# Shaping a minibinder against a CesT family chaperone

The target was a CesT family type III secretion system chaperone from Pectobacterium actinidiae. Its binding site combined a helical face, including T70, M73 and M74, with strand residues around L89 and a loop carrying F62.

Target sequence: MPSLTPLQTSLNGWLQQQVNAAMPPDVATGVQFAFNEQQIMLKLPERQDTLFVFMPLTTVDFECDSDLLTLGMMLNIEPGLMCGAAIGLDAPNRTLVLTAHQAMLSFNERELVSWLTNTVHLGVRIRDEFALAIAGRKPFTGATSRALAKRMRFDPFYSL

The starting binder, 63 residues long, met this site with strands, loops and a helix.

Starting sequence: MRVIKIKYDDKTIVLLTTDSGNKVLLTKFEDFISFRALSNLEFTKEDKKEISQVLKELVKEDQ

Modelled complex:
């Protein structure tokens, strides 16, 4: 019978306070919840000490939104902005998603909350830039995308 | 365009070289596709269409 690690137990306990659901959370399979008014998913895959967070950015249409897809690809190579986070695609839902990871050997609520706060802040900034791009409905060029990435430059402490 | 596709373990890895010579790496694992540009950041209009088509095909493979 598999047993929960201390980290899994602590994370599930913390998540129980966040989701207020009838079913107990299982961080190994992923738990969706609202954090700072944003819907995110937190996951700790089995036999790992690395947490993953996923935050939806925008749905995409492959025929109409090639600009958003390629912007995501270009942002992913900007380490000063992304700081280890990355944009990917949730394929069944056709949704661009911000992903991030954080090593955590033992549960530390302050570190968890700080990491989630910084990740959600980045995700909101990217989502706002995508929303502006959609409203403008202009094709992006590589030069335009580099200028956007520079404007969104991410310092290590999330420029406040 | 040129497409090199490799299936390894539970991943599908795609290296796309567009007609203009831009390179993109796509990796599908389960329901998630990661991607990044590998070379020139100046995607032409045609590059964007090529990339979108390859991504669309990659999404369809296991549905």
């Amino acid at each position: 019978m598999p047993s929960l690690t201390p980290l899994q137990t602590s994370l599930n306990g913390w998540l129980q306070q966040q989701v207020n659901a009838a079913m107990p959370p299982d961080v190994a399979t992923g738990v969706q919840f609202a954090f700072n008014e944003q819907q995110i998913m937190l996951k700790l895959p089995e036999r790992q000490d690395t947490l993953f967070v996923f935050m939806p950015l925008t749905t995409v249409d492959f025929e109409c939104d090639s600009d958003l897809l390629t912007l995501g690809m270009m942002l992913n190579i900007e380490p000063g902005l992304m700081c280890g986070a990355a944009i990917g695609l949730d394929a069944p839902n056709r949704t661009l998603v911000l992903t991030a990871h954080q090593a955590m050997l033992s549960f530390n609520e302050r570190e968890l909350v700080s990491w989630l706060t910084n990740t959600v802040h980045l995700g909101v900034r990217i989502r706002d830039e995508f929303a502006l791009a959609i409203a403008g409905r202009k094709p992006f060029t590589g030069a335009t995308s580099r200028a956007l990435a520079k404007r969104m430059r991410f310092d290590p402490f999330y420029s406040l | 365009m040129r497409v090199i596709k490799i299936k390894y373990d539970d991943k599908t890895i795609v290296l796309l070289t567009t007609d203009s010579g831009n390179k993109v790496l796509l990796t599908k694992f389960e329901d998630f596709i990661s991607f990044r540009a590998l070379s020139n950041l100046e995607f032409t209009k045609e590059d964007k269409k090529e990339i979108s088509q390859v991504l669309k095909e990659l999404v369809k493979e296991d549905q």

All structures and binding effects described here came from prediction, not laboratory tests. Each design was built from, and compared with, the best so far, called the incumbent.

## Around the target's helical face

When E42K was put into the binder, predicted affinity fell sharply. E42, in a binder loop, had rested against target G142 and formed a salt bridge with target R146. The lysine variant could not be placed reliably, perhaps because the swap set one positive charge beside another.

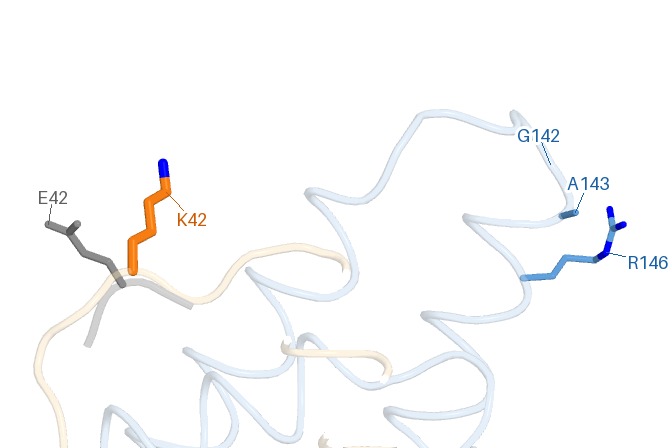
E42K near target G142, A143 and R146, with the old side chain gray, the new one orange and target residues blue. In every panel, a dashed line is a polar contact in that particular model; the text follows the consensus of the predictions, so the two can differ.

Introducing A37P gave tighter predicted binding. A37, in the binder's fourth strand, had made a backbone hydrogen bond with target M73. Proline, which has no amide hydrogen, instead laid its ring against target M73, M74 and I77, while binder L55 also reached M73. The added nonpolar contact probably outweighed the lost bond, and this design became the incumbent.

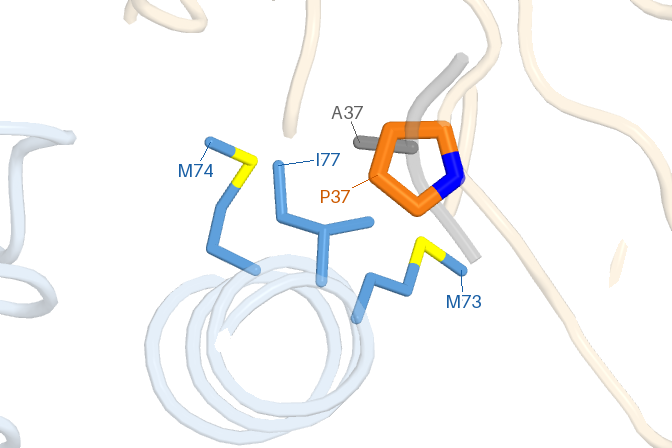
A37P beside target M73, M74 and I77.

The I51V variant's predicted binding fell far below the incumbent's. I51, in the binder helix, had pressed against target T70 and M73. Valine, one carbon smaller, kept no consistent contact, and binder F35 and L55 lost target I87 and M73, respectively. Isoleucine's extra reach seemed necessary to fill this space.

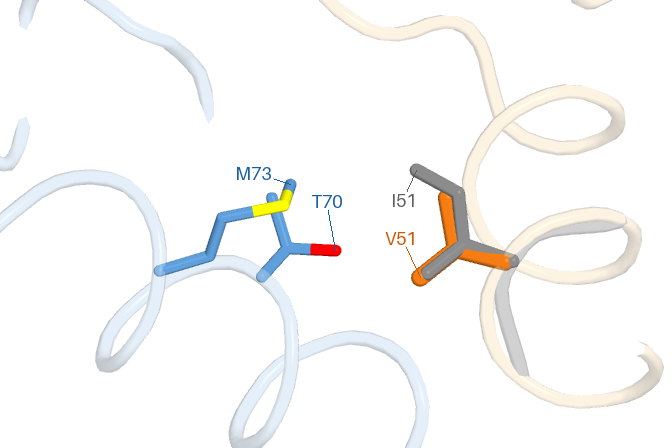
I51V beside target T70 and M73.

For F43Y, the result was a severe deterioration in predicted binding. F43 had extended from a binder loop onto target T70 and M74, and the variant had no dependable bound arrangement. Tyrosine adds only a hydroxyl, which may have lacked room or a hydrogen-bonding partner on this largely nonpolar patch.

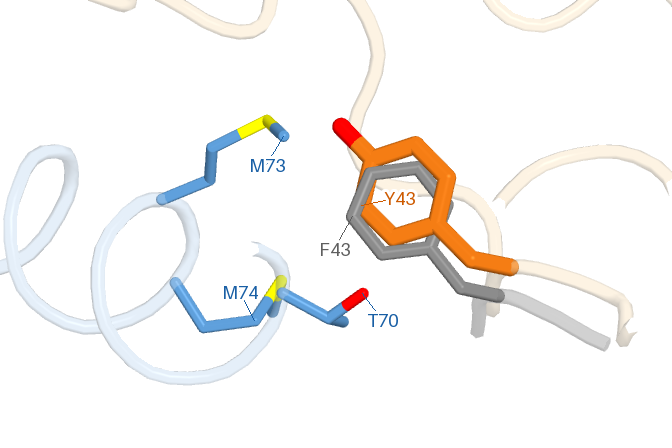
F43Y beside target T70, M73 and M74.

With E42D and I51V together, the binder's modelled hold loosened greatly. In the incumbent, binder E42 lay against target T141, whereas the shorter aspartate only grazed target G142 and R146. Binder V51 scarcely reached target M73. Since I51V had been very damaging alone, the effect of E42D could not be separated.

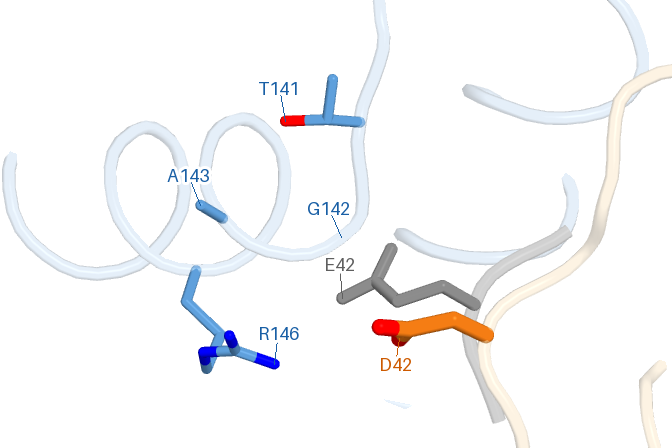
E42D near target T141, G142, A143 and R146.

## Along the binder's fourth strand

When F35S entered the binder, predicted affinity dropped steeply. The F35 ring had sat among target M73, I87, G88 and L96, between helix and sheet, and its backbone had hydrogen-bonded to target N76. No reliable complex emerged with serine, whose small polar side chain presumably left this hydrophobic pocket empty.

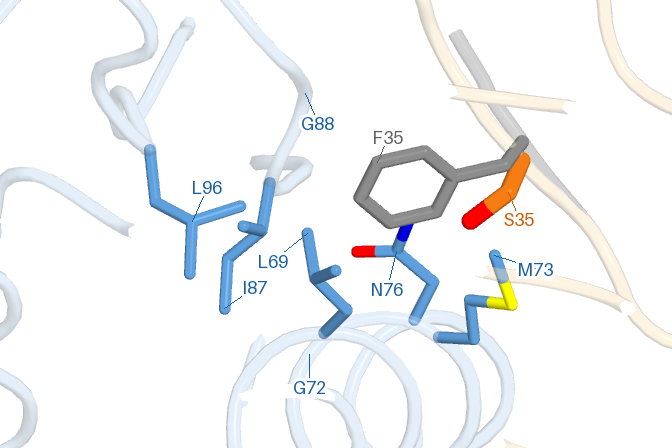
F35S laid onto the earlier design's pose, among target L69, G72, M73, N76, I87, G88 and L96.

Introducing D31Y led to much looser predicted binding. In the binder loop leading into this strand, tyrosine kept both the backbone hydrogen bond to target A91 and the contact with target P92. Binder L55 slipped off target M73, but the contacts offered no clear explanation for so large a decline.

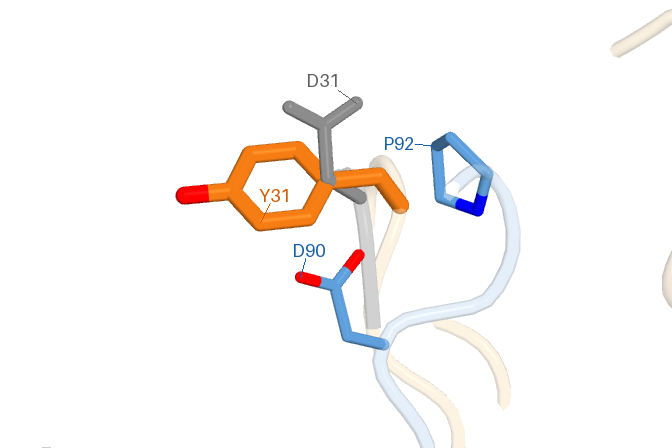
D31Y beside target D90 and P92.

## The binder helix near target F62 and R94

The K60D variant was predicted to bind better than the incumbent. K60, late in the binder helix, had made no lasting target contact, while aspartate formed a salt bridge with target R94. Although binder K56 lost its bridge to target E63, placing an acid beside the arginine appeared to be a favorable trade. This design became the incumbent, carrying A37P and K60D.

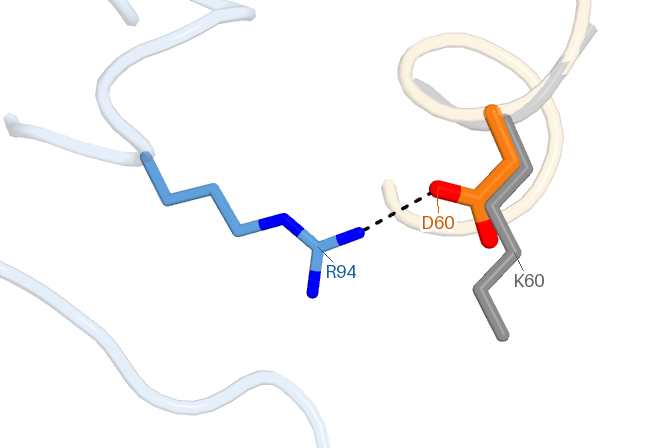
K60D beside target R94.

For L55D, predicted binding deteriorated drastically. L55 had projected from the binder helix onto target F62, L69 and M73, and the aspartate variant found no convincing placement. Burying a charge among these nonpolar residues would strip away its water with little compensation, a likely reason for the loss.

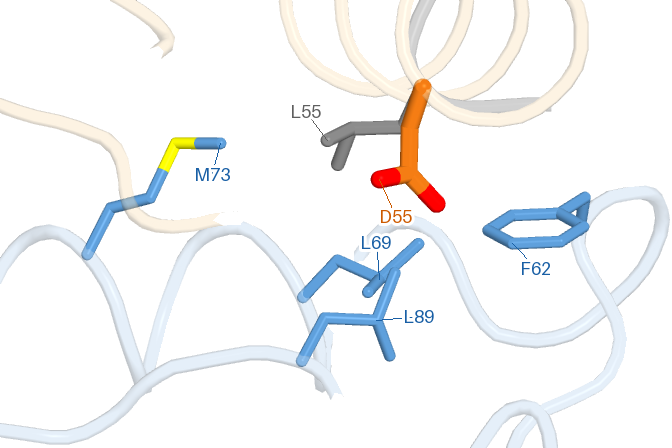
L55D laid onto the earlier design's pose, among target F62, L69, M73 and L89.

With K56Y, the binder's predicted grip loosened. Both side chains at this helix position touched target F62, so the aromatic ring gained no new partner. The salt bridge between binder D60 and target R94 disappeared, suggesting that tyrosine had disturbed the neighboring charge pair.

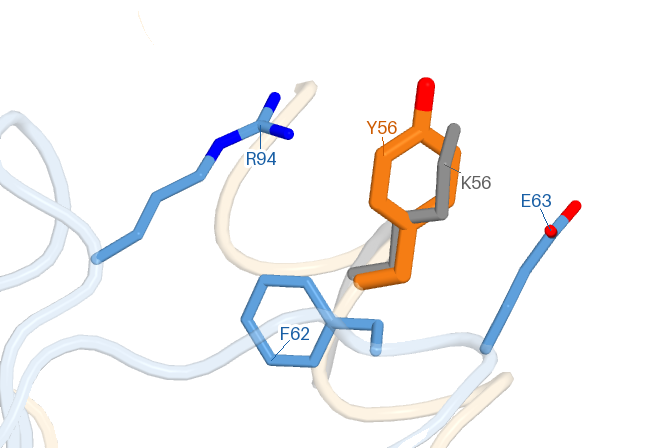
K56Y near target F62, E63 and R94.

## The strand and helix contacts

When D31V was put into the binder, predicted affinity held. Valine preserved the backbone bond to target A91 and the contact with target P92, so this loop position apparently did not need a charge. Binder L55 lost target M73 here too, making that loss an unlikely explanation for the tyrosine result. The incumbent stayed.

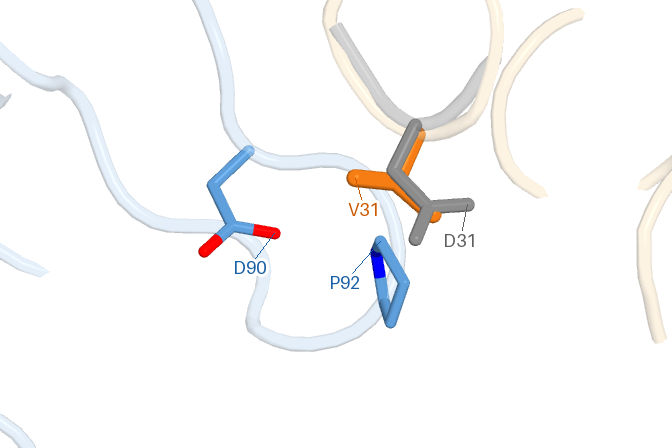
D31V beside target D90 and P92.

Introducing F32L and K48Q together produced tighter predicted binding. In the binder's fourth strand, F32 had covered target F54, G88, L89, V97 and T99, whereas leucine touched only G88 and T99. In the binder helix, Q48 remained against target S66 and T70 but gave up lysine's salt bridge with target D67 and hydrogen bond to the backbone of target F140.

Elsewhere, binder F43 gained target M73, while binder I51 lost target T70 and binder L55 lost M73. These mostly reduced contacts did not explain the improvement, and neither swap could be credited alone. Both joined A37P and K60D in the new incumbent.

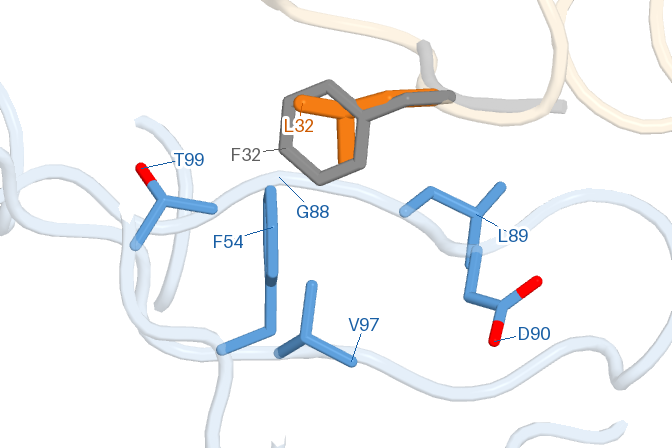
F32L near target F54, G88, L89, D90, V97 and T99.

The V59A variant's predicted binding roughly matched the incumbent's. V59, in the binder helix, had touched target F62, A91 and R94, and alanine retained F62 and A91. A small nonpolar side chain seemed sufficient, but with no gain the incumbent kept valine.

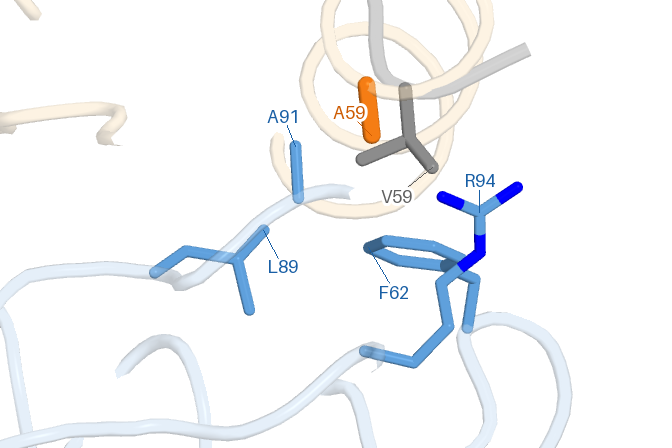
V59A near target F62, L89, A91 and R94.

For F35H combined with S52E, predicted binding worsened dramatically, and no trustworthy complex emerged. Histidine brought a polar ring to the hydrophobic pocket that binder F35 had filled. Glutamate replaced S52 in the binder helix, which had touched target S66 and hydrogen-bonded to the backbone of target F62. The F35S result made the pocket a plausible cause, but either swap could have contributed.

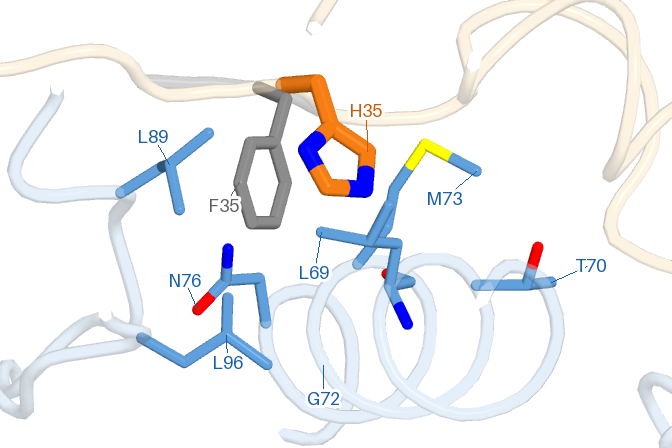
F35H laid onto the earlier design's pose, among target L69, T70, G72, M73, N76, L89 and L96.

With S52A, the binder's modelled hold was about the same. Alanine stayed against target S66 but lost the hydrogen bond to the backbone of target F62, which therefore appeared dispensable. The incumbent retained serine.

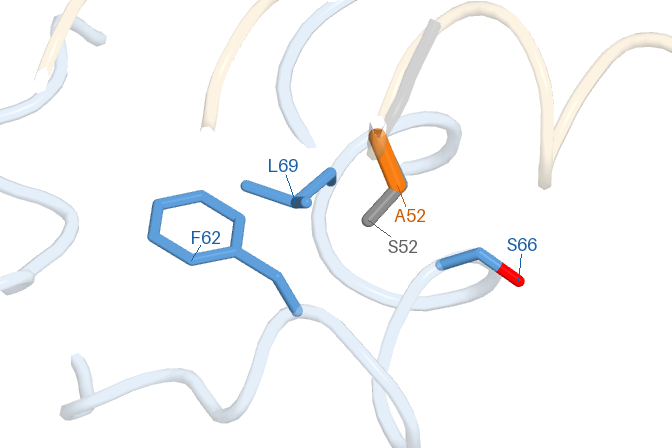
S52A near target F62, S66 and L69.

## Beside target A91

When K28R was placed in the binder's third strand, predicted affinity stayed level. Lysine and arginine both only brushed target A91. Exchanging positive side chains at the rim of the interface created no new interaction, and the swap was not carried forward.

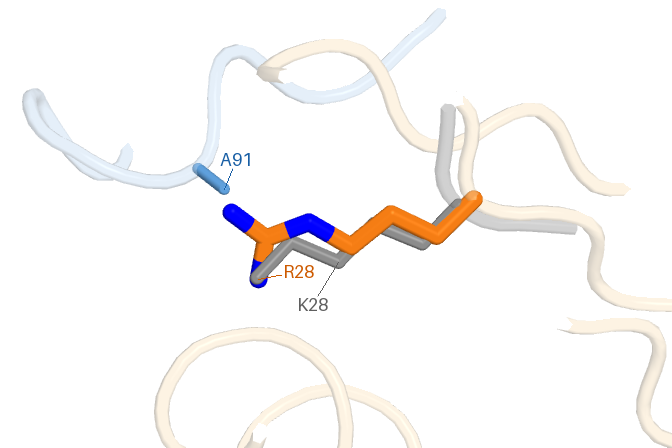
K28R near target A91.

Introducing K28R with D31N left predicted binding steady. Binder R28 again skimmed target A91, while binder N31 kept aspartate's backbone bond to A91 and contact with target P92. Like D31V, this suggested that the charge at position 31 mattered little. The incumbent remained.

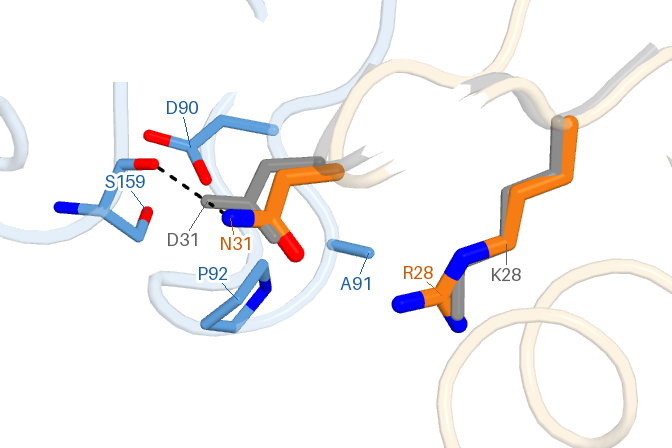
D31N and K28R near target D90, A91, P92 and S159.

## What the target asks of a binder

The best design carried F32L, A37P, K48Q and K60D. It was predicted to bind far better than the starting binder, with a confidently modelled interface.

Final sequence: MRVIKIKYDDKTIVLLTTDSGNKVLLTKFEDLISFRPLSNLEFTKEDQKEISQVLKELVDEDQ

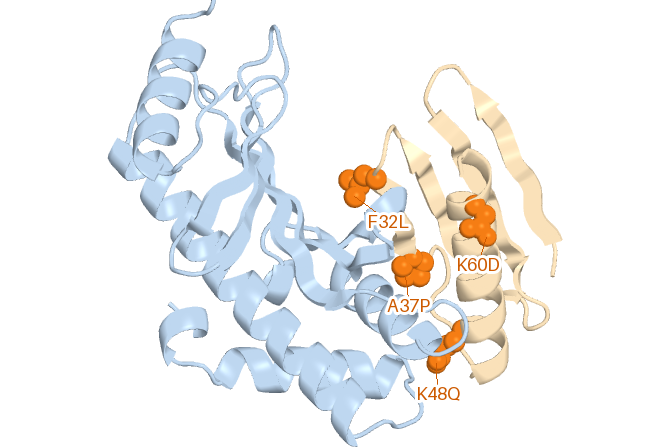
The final complex, with the target pale blue, the binder pale orange and side chains that differ from the start shown as orange spheres.

The predictions favored a well-fitted nonpolar core around target M73. On the binder, that meant phenylalanine at 35 between the target's helix and sheet, proline at 37 against target M73 and I77, phenylalanine at 43 over target T70 and M74, isoleucine at 51 on target M73, and leucine at 55 against target F62 and L69. Shortening binder I51 or putting polar groups at 35, 43 or 55 was strongly disfavored.

Beside that core, backbone hydrogen bonds joined binder D31 and I33 to target A91 and L89. The predictions favored an acid at binder position 60, facing target R94, and preferred leucine at 32 with glutamine at 48 as a pair. They tolerated alanine at binder position 52 or 59, arginine at 28, and valine or asparagine at 31, but argued against lysine at 42 and tyrosine at 31 or 56.